Reshaping a nanobody against an SDR family oxidoreductase

The target is an SDR family NAD(P)-dependent oxidoreductase from Oscillatoriophycideae.

Target sequence: MSKELFDLTGKVAIVTGAARGLGKAIAQGLANAGASVVIADIDYVEAEATARTIGNALALDVDVTVRAACLQLVNQTLTHYGKLDIMVCNAGVDIIKPAEELAENEWDAILMLT

Starting nanobody, numbered sequentially along the chain: QVQLQESGGGLVAAGGSLRLSCAASGNSFIILIMGWYRQAPGKERELVASILSNGTTNYADSVKGRFTISRDNAKNTVYLAMASLKPEDTAVYYCAAMVFDAAEIGRDDVEYDIYWGQGTQVTVSS

The predicted pose of the binder on its target:
């Protein structure tokens, strides 16, 4: 079935807060487009279950309120996949707003990766 | 529930430039990916360019270096700047978006939908 409307083959993404809810849905959308996805969540057991459901995914536990843990998350991603292209900061808050309304720590994490 | 409105198509001489726009409107939506497809007469629709909410881009090989996709997240609008246009670029250009319903935030069963615009004609004369 040819249906990859948005081709992200070869891209690697981290989605925080991705064990369930919107974060899981975002991770599923990116994976369906061909990306490799890190399911990053403080609830590792649920993140692992979600990663198994998605298929092309790796679960990693992280407390996104700890800067050192966020840096370790990036390092583990780079070790496993060799690159990081996409960072989705879905830190358990309703981020339904334009990018300029995102929390400062979420943007700091993105800037540190690039 | 989401509408995509394209604009900026038209007739242009080879070597010329055009800028396409696609504005998303509606209630309670989050757009993760937006992009452009095109369909020439007798051919299948093909991906031209896409952009994620964080600015990450992807381009078809046939347009690399000539087309630039950009995004204004505040306006939920995506742009395709098309330069060095060739007769082979003649097609109907369609905007597409991967969209989540913001009213479903907090549910375990959130899913995305794909929305399409109506298309805008780009004609490049030789």
């Amino acid at each position: 079935m040819s249906k990859e409307l948005f081709d992200l083959t070869g891209k690697v993404a981290i989605v925080t807060g991705a064990a369930r809810g919107l974060g899981k849905a975002i991770a599923q959308g990116l994976a369906n487009a061909g990306a490799s996805v890190v399911i990053a969540d403080i609830d590792y057991v649920e993140a692992e279950a979600t990663a198994r459901t998605i298929g092309n995914a790796l679960a990693l536990d992280v407390d996104v309120t700890v800067r050192a843990a966020c840096l370790q998350l990036v390092n583990q991603t780079l070790t496993h996949y060799g690159k990081l292209d996409i960072m989705v900061c879905n830190a358990g808050v309703d981020i339904i707003k334009p990018a300029e309304e995102l929390a400062e720590n979420e943007w700091d994490a993105i800037l540190m990766l690039t | 529930q989401v509408q995509l409105q394209e604009s900026g198509g038209g007739l242009v001489a080879a070597g010329g430039s055009l800028r396409l726009s696609c504005a998303a409107s509606g209630n309670s939506f989050i757009i993760l990916i937006m992009g452009w497809y095109r369909q020439a007469p007798g051919k299948e629709r093909e991906l031209v360019a896409s952009i994620l909410s964080n600015g990450t881009t992807n381009y078809a090989d046939s347009v690399k270096g000539r087309f630039t996709i950009s995004r204004d997240n505040a306006k939920n609008t995506v742009y395709l700047a098309m330069a060095s246009l060739k007769p082979e670029d003649t097609a109907v250009y369609y905007c597409a978006a991967m969209v989540f319903d913001a009213a479903e935030i907090g549910r375990d069963d959130v899913e995305y939908d794909i929305y399409w615009g109506q298309g805008t004609q780009v004609t490049v004369s030789s």

All structures and binding effects here are model predictions, and experiments might show something different.

What is the expected affinity change for the binder mutant I33V with Y112F? Result: a predicted decrease from the baseline, meaning the best design so far, here the starting one. The binder's I33 in CDR1 rests on target F6, while its Y112 in CDR3 lies against target G29 and hydrogen-bonds to N32. The mutant cannot be placed reliably, but a shorter side chain and a missing hydroxyl could each weaken the fit.

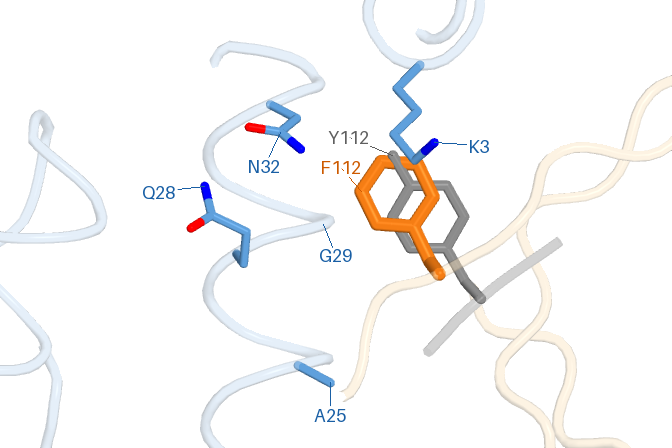
Y112F near target Q28, G29 and N32, with the old side chain gray, the new one orange and target residues blue. Here and below, any dashes link polar atoms that lie close in one sampled model; the text goes by what most predictions agree on, which may be fewer bonds.

Does L52P with N54D make the binder stick better? Result: no, predicted binding worsens. In CDR2, L52 meets target L8 and I86, and N54 grazes target D85, I86 and M87. The mutant's position is uncertain. Proline may distort the loop, and aspartate may be repelled by target D85.

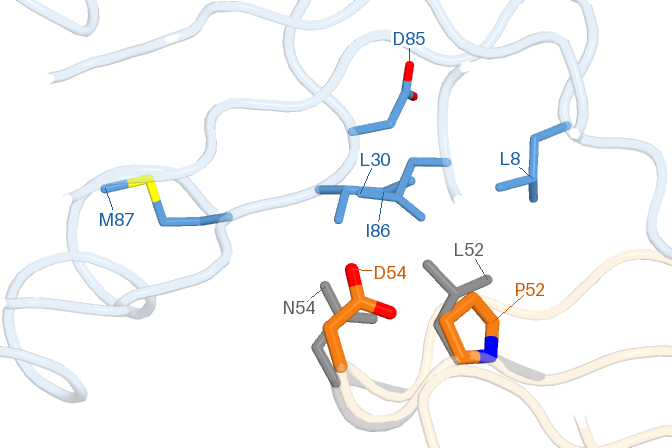
L52P and N54D, laid onto the baseline pose, near target L8, D85 and I86.

What are G35I, F100L and I105T likely to do to binding? Result: likely diminish it. G35 in CDR1 skims target F6. In CDR3, F100 covers target L22, A25 and I26, and I105 reaches target L22 and I96. No dependable pose emerges; added bulk at 35 or reduced hydrophobic cover from CDR3 could be responsible.

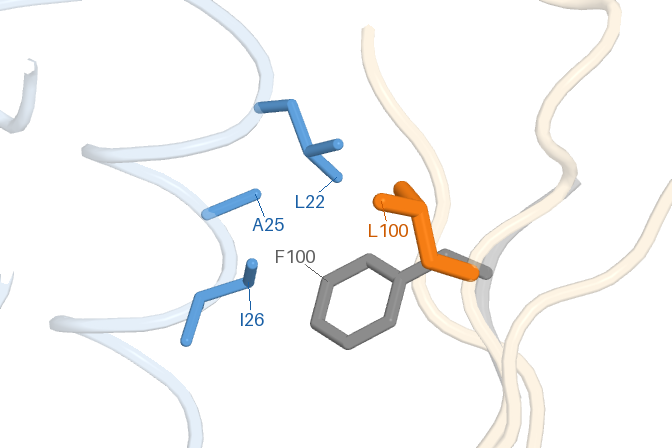
F100L, laid onto the baseline pose, near target L22, A25 and I26.

Is complex formation favoured or disfavoured by T56I with Y112T? Result: disfavoured, in the prediction. T56 in CDR2 sits against target I86. The mutant's contacts are unresolved, but threonine at 112 is probably too short to span target G29 and N32 as tyrosine does.

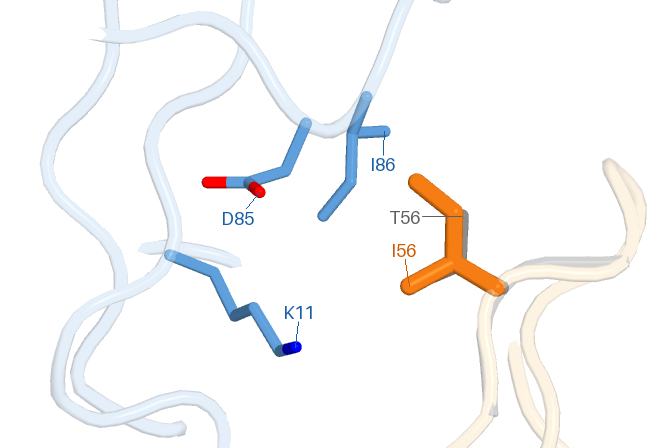
T56I, laid onto the baseline pose, near target K11, D85 and I86.

Do N54G and T56I make a better or a worse binder? Result: a better one, as modelled, and both replacements enter the baseline. I56 keeps target I86 and adds K97 and P98. The pose shifts, G54 now brushes target I96, and the binder's L52 gains that residue too. Isoleucine plausibly offers more nonpolar surface, while glycine may let the loop settle. The previous mutant also had T56I, so either Y112T was its liability or I56 needs G54.

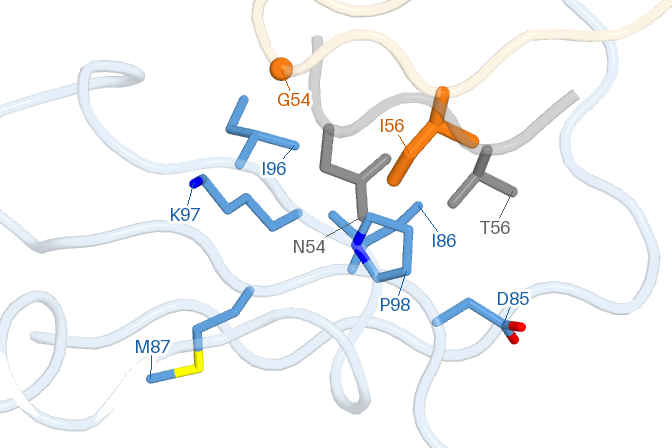
T56I and N54G near target I86, I96, K97 and P98.

What affinity change should we expect from I56W with V110S? Result: a computed decrease. I56 fits against target I86, K97 and P98, and V110 in CDR3 against target G21, L22 and A25. The mutant has no trustworthy placement. Tryptophan may be too bulky for the first site, or serine too polar for the second.

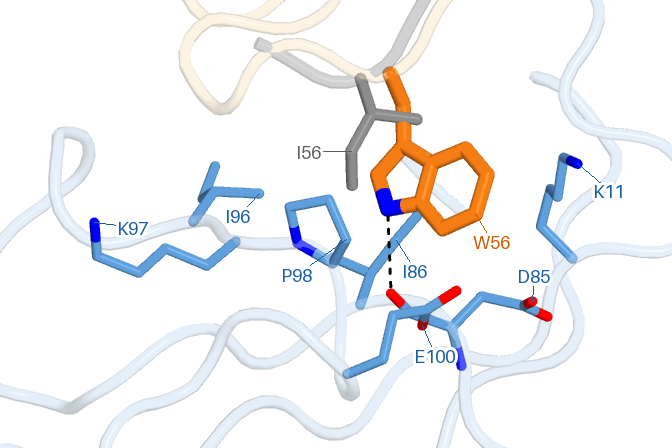
I56W near target I86, K97 and P98.

Would I33G, G54Q and M98A help the binder hold on? Result: no, modelled binding gets worse. I33 and CDR3's M98 both touch target F6, and M98 also reaches target G29. Trimming both probably leaves F6 poorly covered, while glutamine adds bulk where G54 skirts target I96. With the pose unsettled, these remain inferences.

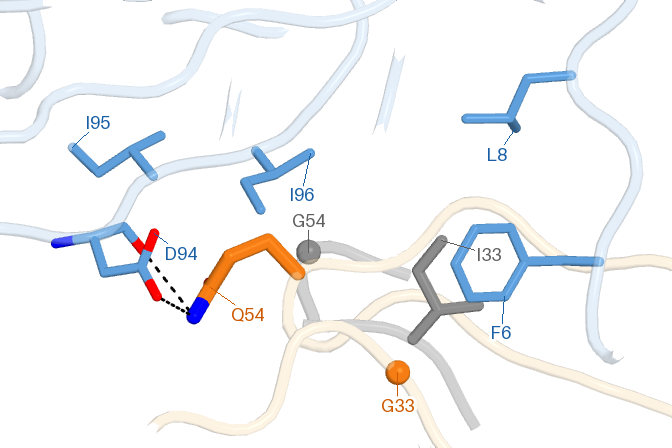
G54Q and I33G near target F6, L8 and I96.

How are I30L, A102R and E111R likely to affect binding? Result: they likely enhance it, and all three are carried forward. In CDR1, I30 only grazes target L22 and V93, whereas the new leucine settles onto target I26. The binder's F29 gains target L22 as its I105 lets go. In CDR3, position 102 has no lasting contact before or after, and 111 loses a faint one with target A25. Better CDR1 packing is a plausible cause, though the arginines may contribute indirectly.

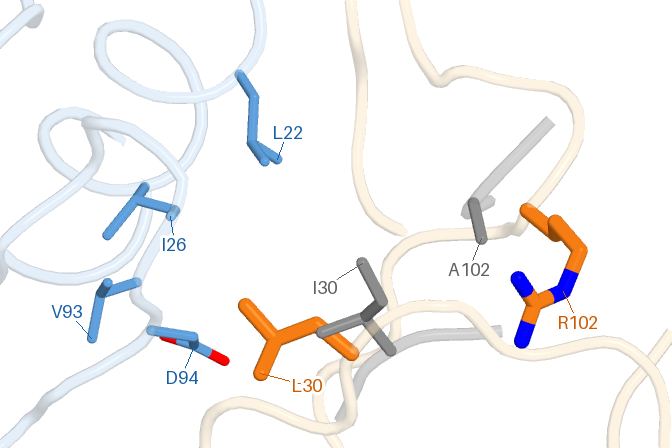
I30L and A102R, with target L22, I26, V93 and D94.

Do F29N and L52F favour or disfavour the complex? Result: they are predicted to disfavour it. Asparagine gives up F29's hold on target L22. F52 keeps target L8 and I86 but trades I96 for L30. The binder's L32 loses target I26, and its framework L47 loses target F6 and D7. A polar residue seems ill suited to covering L22, and the larger ring at 52 may displace nearby packing.

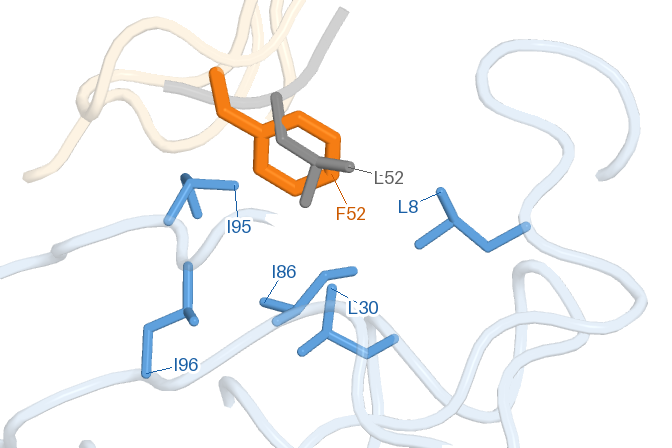
L52F near target L8, L30, I86 and I96.

Is the mutant with F29M and A97V a better or a worse binder? Result: a worse one, by prediction. Methionine also fails to hold target L22, so being hydrophobic is apparently not enough at 29. The binder's L30 moves from target I26 to L22, which its I105 also regains. Position 97 in CDR3 only skims target F6 either way.

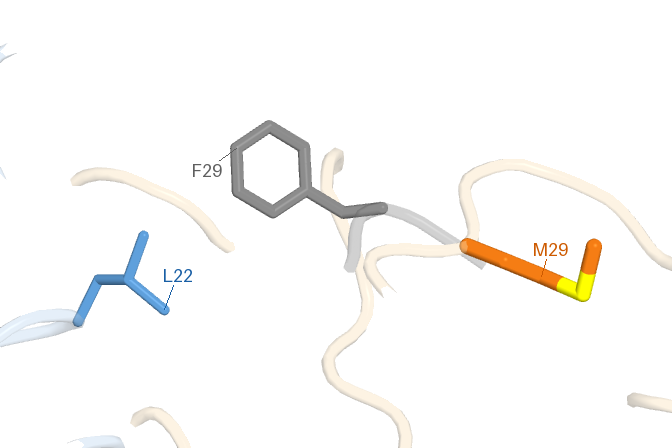
F29M beside target L22.

Which way is affinity expected to move with L30R and I56T? Result: downward, in the model. Arginine loses the leucine's contact with target I26, and threonine keeps target I86 but drops K97 and P98. Binder F29 releases target L22, and binder V110 releases target A25. Binder I105 returns to L22 and binder D108 hydrogen-bonds to the target's G21 backbone, but these gains seem not to offset the lost nonpolar packing.

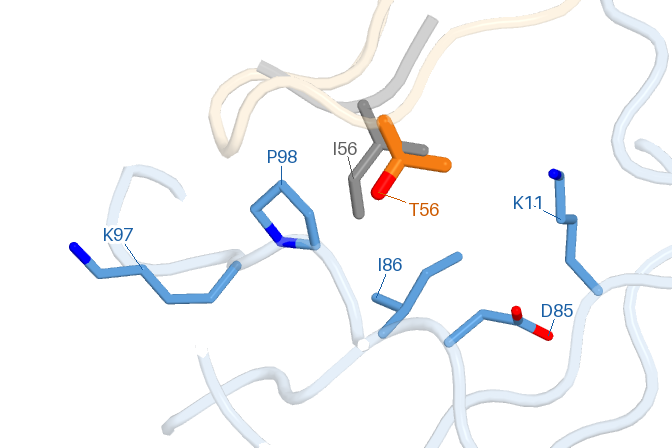
I56T near target I86, K97 and P98.

Does M34V with Y112S tighten the binder's grip? Result: no, predicted binding becomes far worse. Position 34 in CDR1 only brushes target F6 either way, but serine at 112 loses both target G29 and the hydrogen bond to N32. The pose shifts: the binder's F29 and L30 leave target L22 and I26, and its framework Y37 loses a hydrogen bond to the target's F6 backbone, although I105 regains L22. Tyrosine probably matters for both its ring and its hydroxyl, though it is never replaced alone.

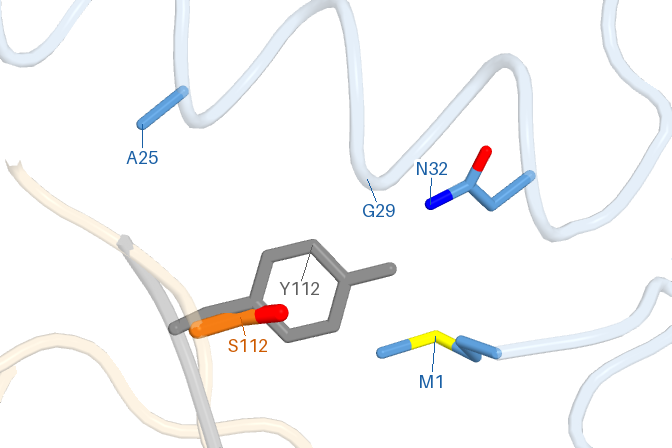
Y112S near target A25, G29 and N32.

What are S28I and S53V likely to do? Result: likely enhance binding, so both join the baseline. Position 28 in CDR1 has no stable target contact before or after. In CDR2, S53 barely reaches target I96, whereas valine nestles against target L111. That new hydrophobic pairing may explain the gain, but an indirect role for I28 remains possible.

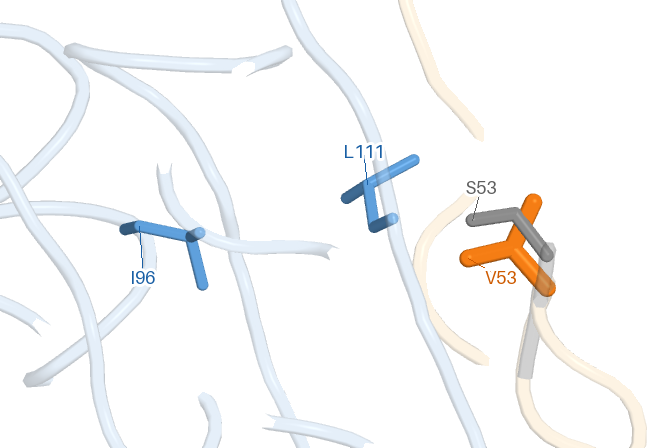
S53V near target I96 and L111.

Is complex formation favoured by F100L with I114D? Result: it is strongly disfavoured, as computed. F100 spans target L22, A25 and I26, while leucine merely grazes A25. In CDR3, D114 still meets target L5, but sets a charge against a greasy side chain. The pose shifts, the binder's L32 swaps target I26 for G29, and its A96 and V110 lose target F6 and G21, respectively. Both mutants containing F100L fare worse, suggesting that the broad ring matters.

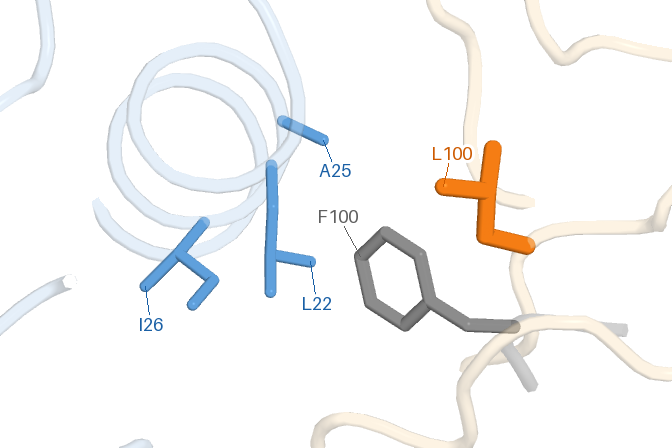
F100L near target L22, A25 and I26.

Do F29W and R107H give a better or a worse binder? Result: a much worse one, according to the prediction. Tryptophan rests on target L22 as phenylalanine does, and position 107 in CDR3 skims target G21 either way. The contacts do not explain the drop.

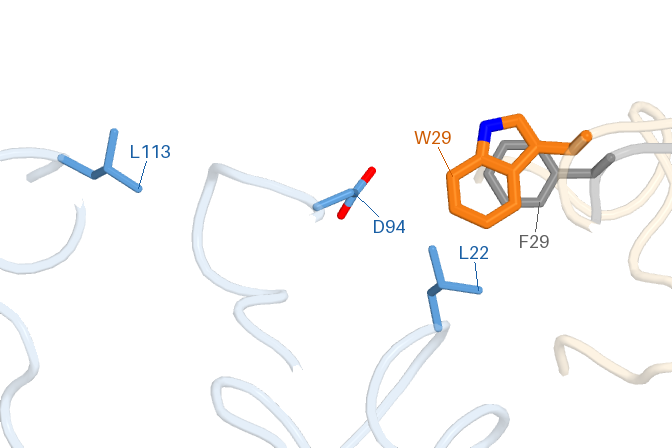
F29W near target L22, D94 and L113.

What is the expected affinity change for L30R, I33E and G54N? Result: a large predicted decrease. In the baseline, binder L30 touches target I26 and L111, I33 touches target F6, and G54 lightly meets target D108 and A109. No credible pose is found for the mutant. Placing charges at two hydrophobic contacts is a likely cause, though losing glycine's flexibility could add to it.

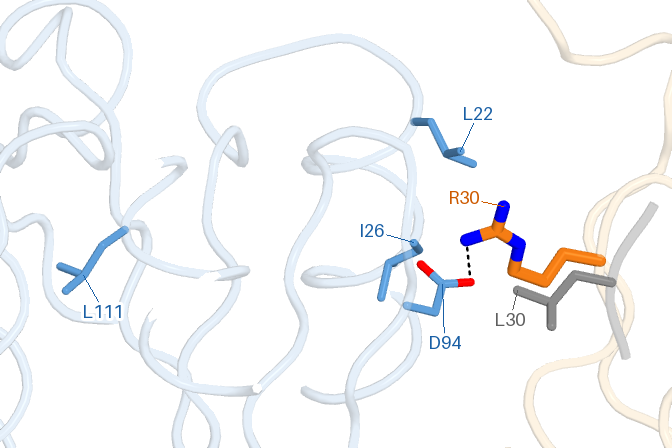
L30R near target L22, I26 and L111.

Do V99A and D113M make the binder stick better? Result: yes, predicted binding improves, and both are kept. Neither CDR3 position has a persistent target contact before or after, and binder V110 even loses target L22. The contacts leave this gain unexplained; an effect on loop shape is one possibility.

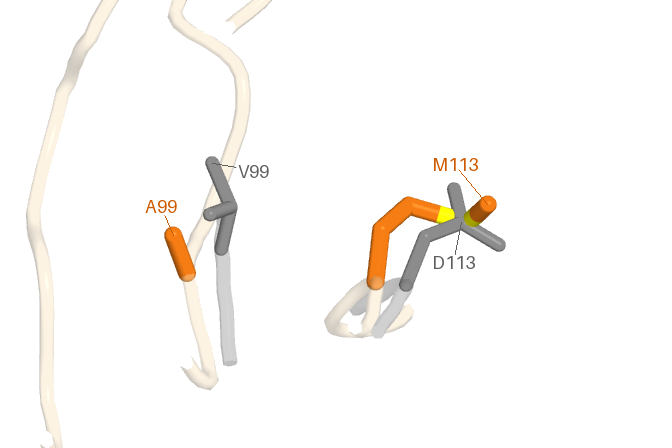
V99A and D113M, with no target residue close enough to be drawn.

This last mutant is the best overall, with a confidently modelled interface and far better predicted binding than the start. It carries S28I, I30L, S53V, N54G, T56I, V99A, A102R, E111R and D113M.

Final sequence: QVQLQESGGGLVAAGGSLRLSCAASGNIFLILIMGWYRQAPGKERELVASILVGGITNYADSVKGRFTISRDNAKNTVYLAMASLKPEDTAVYYCAAMAFDRAEIGRDDVRYMIYWGQGTQVTVSS

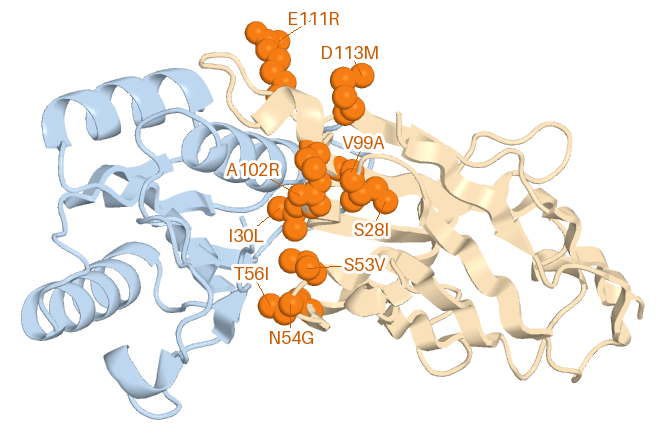
The whole final complex, with the target pale blue, the binder pale orange and side chains that differ from the start as orange spheres.

So what does this target want? The predictions favour broad hydrophobic cover with a few hydrogen bonds, although replacements always come in groups, so preferences at single positions are inferred. Along the target's helix, they favour binder F29 on L22, leucines at 30 and 32 on I26, F100 across L22, A25 and I26, and V110 by G21. Binder Y112 lies over target Q28 and G29 and hydrogen-bonds to N32.

On the target's N-terminal loop, F6 is enclosed by binder I33, L47, S50, A96 and M98, and L5 by binder Y37, I114 and W116. Binder Y37 and N58 hydrogen-bond to the backbone of target F6 and D7, respectively. Around target I86, the predictions favour medium-sized aliphatic side chains, L52 and I56, with glycine at 54 and valine at 53 nearby, though the contacts of I56 with target K97 and P98, and of V53 with target L111, do not stand out in the final model.

The predictions argue against charges at binder positions 30, 33 and 114, against shrinking I33, M98, F100 or Y112, and against exchanging F29 or putting bulky rings at 52 and 56. What they favour is nonpolar side chains sized to their sites, with the hydrogen bonds preserved.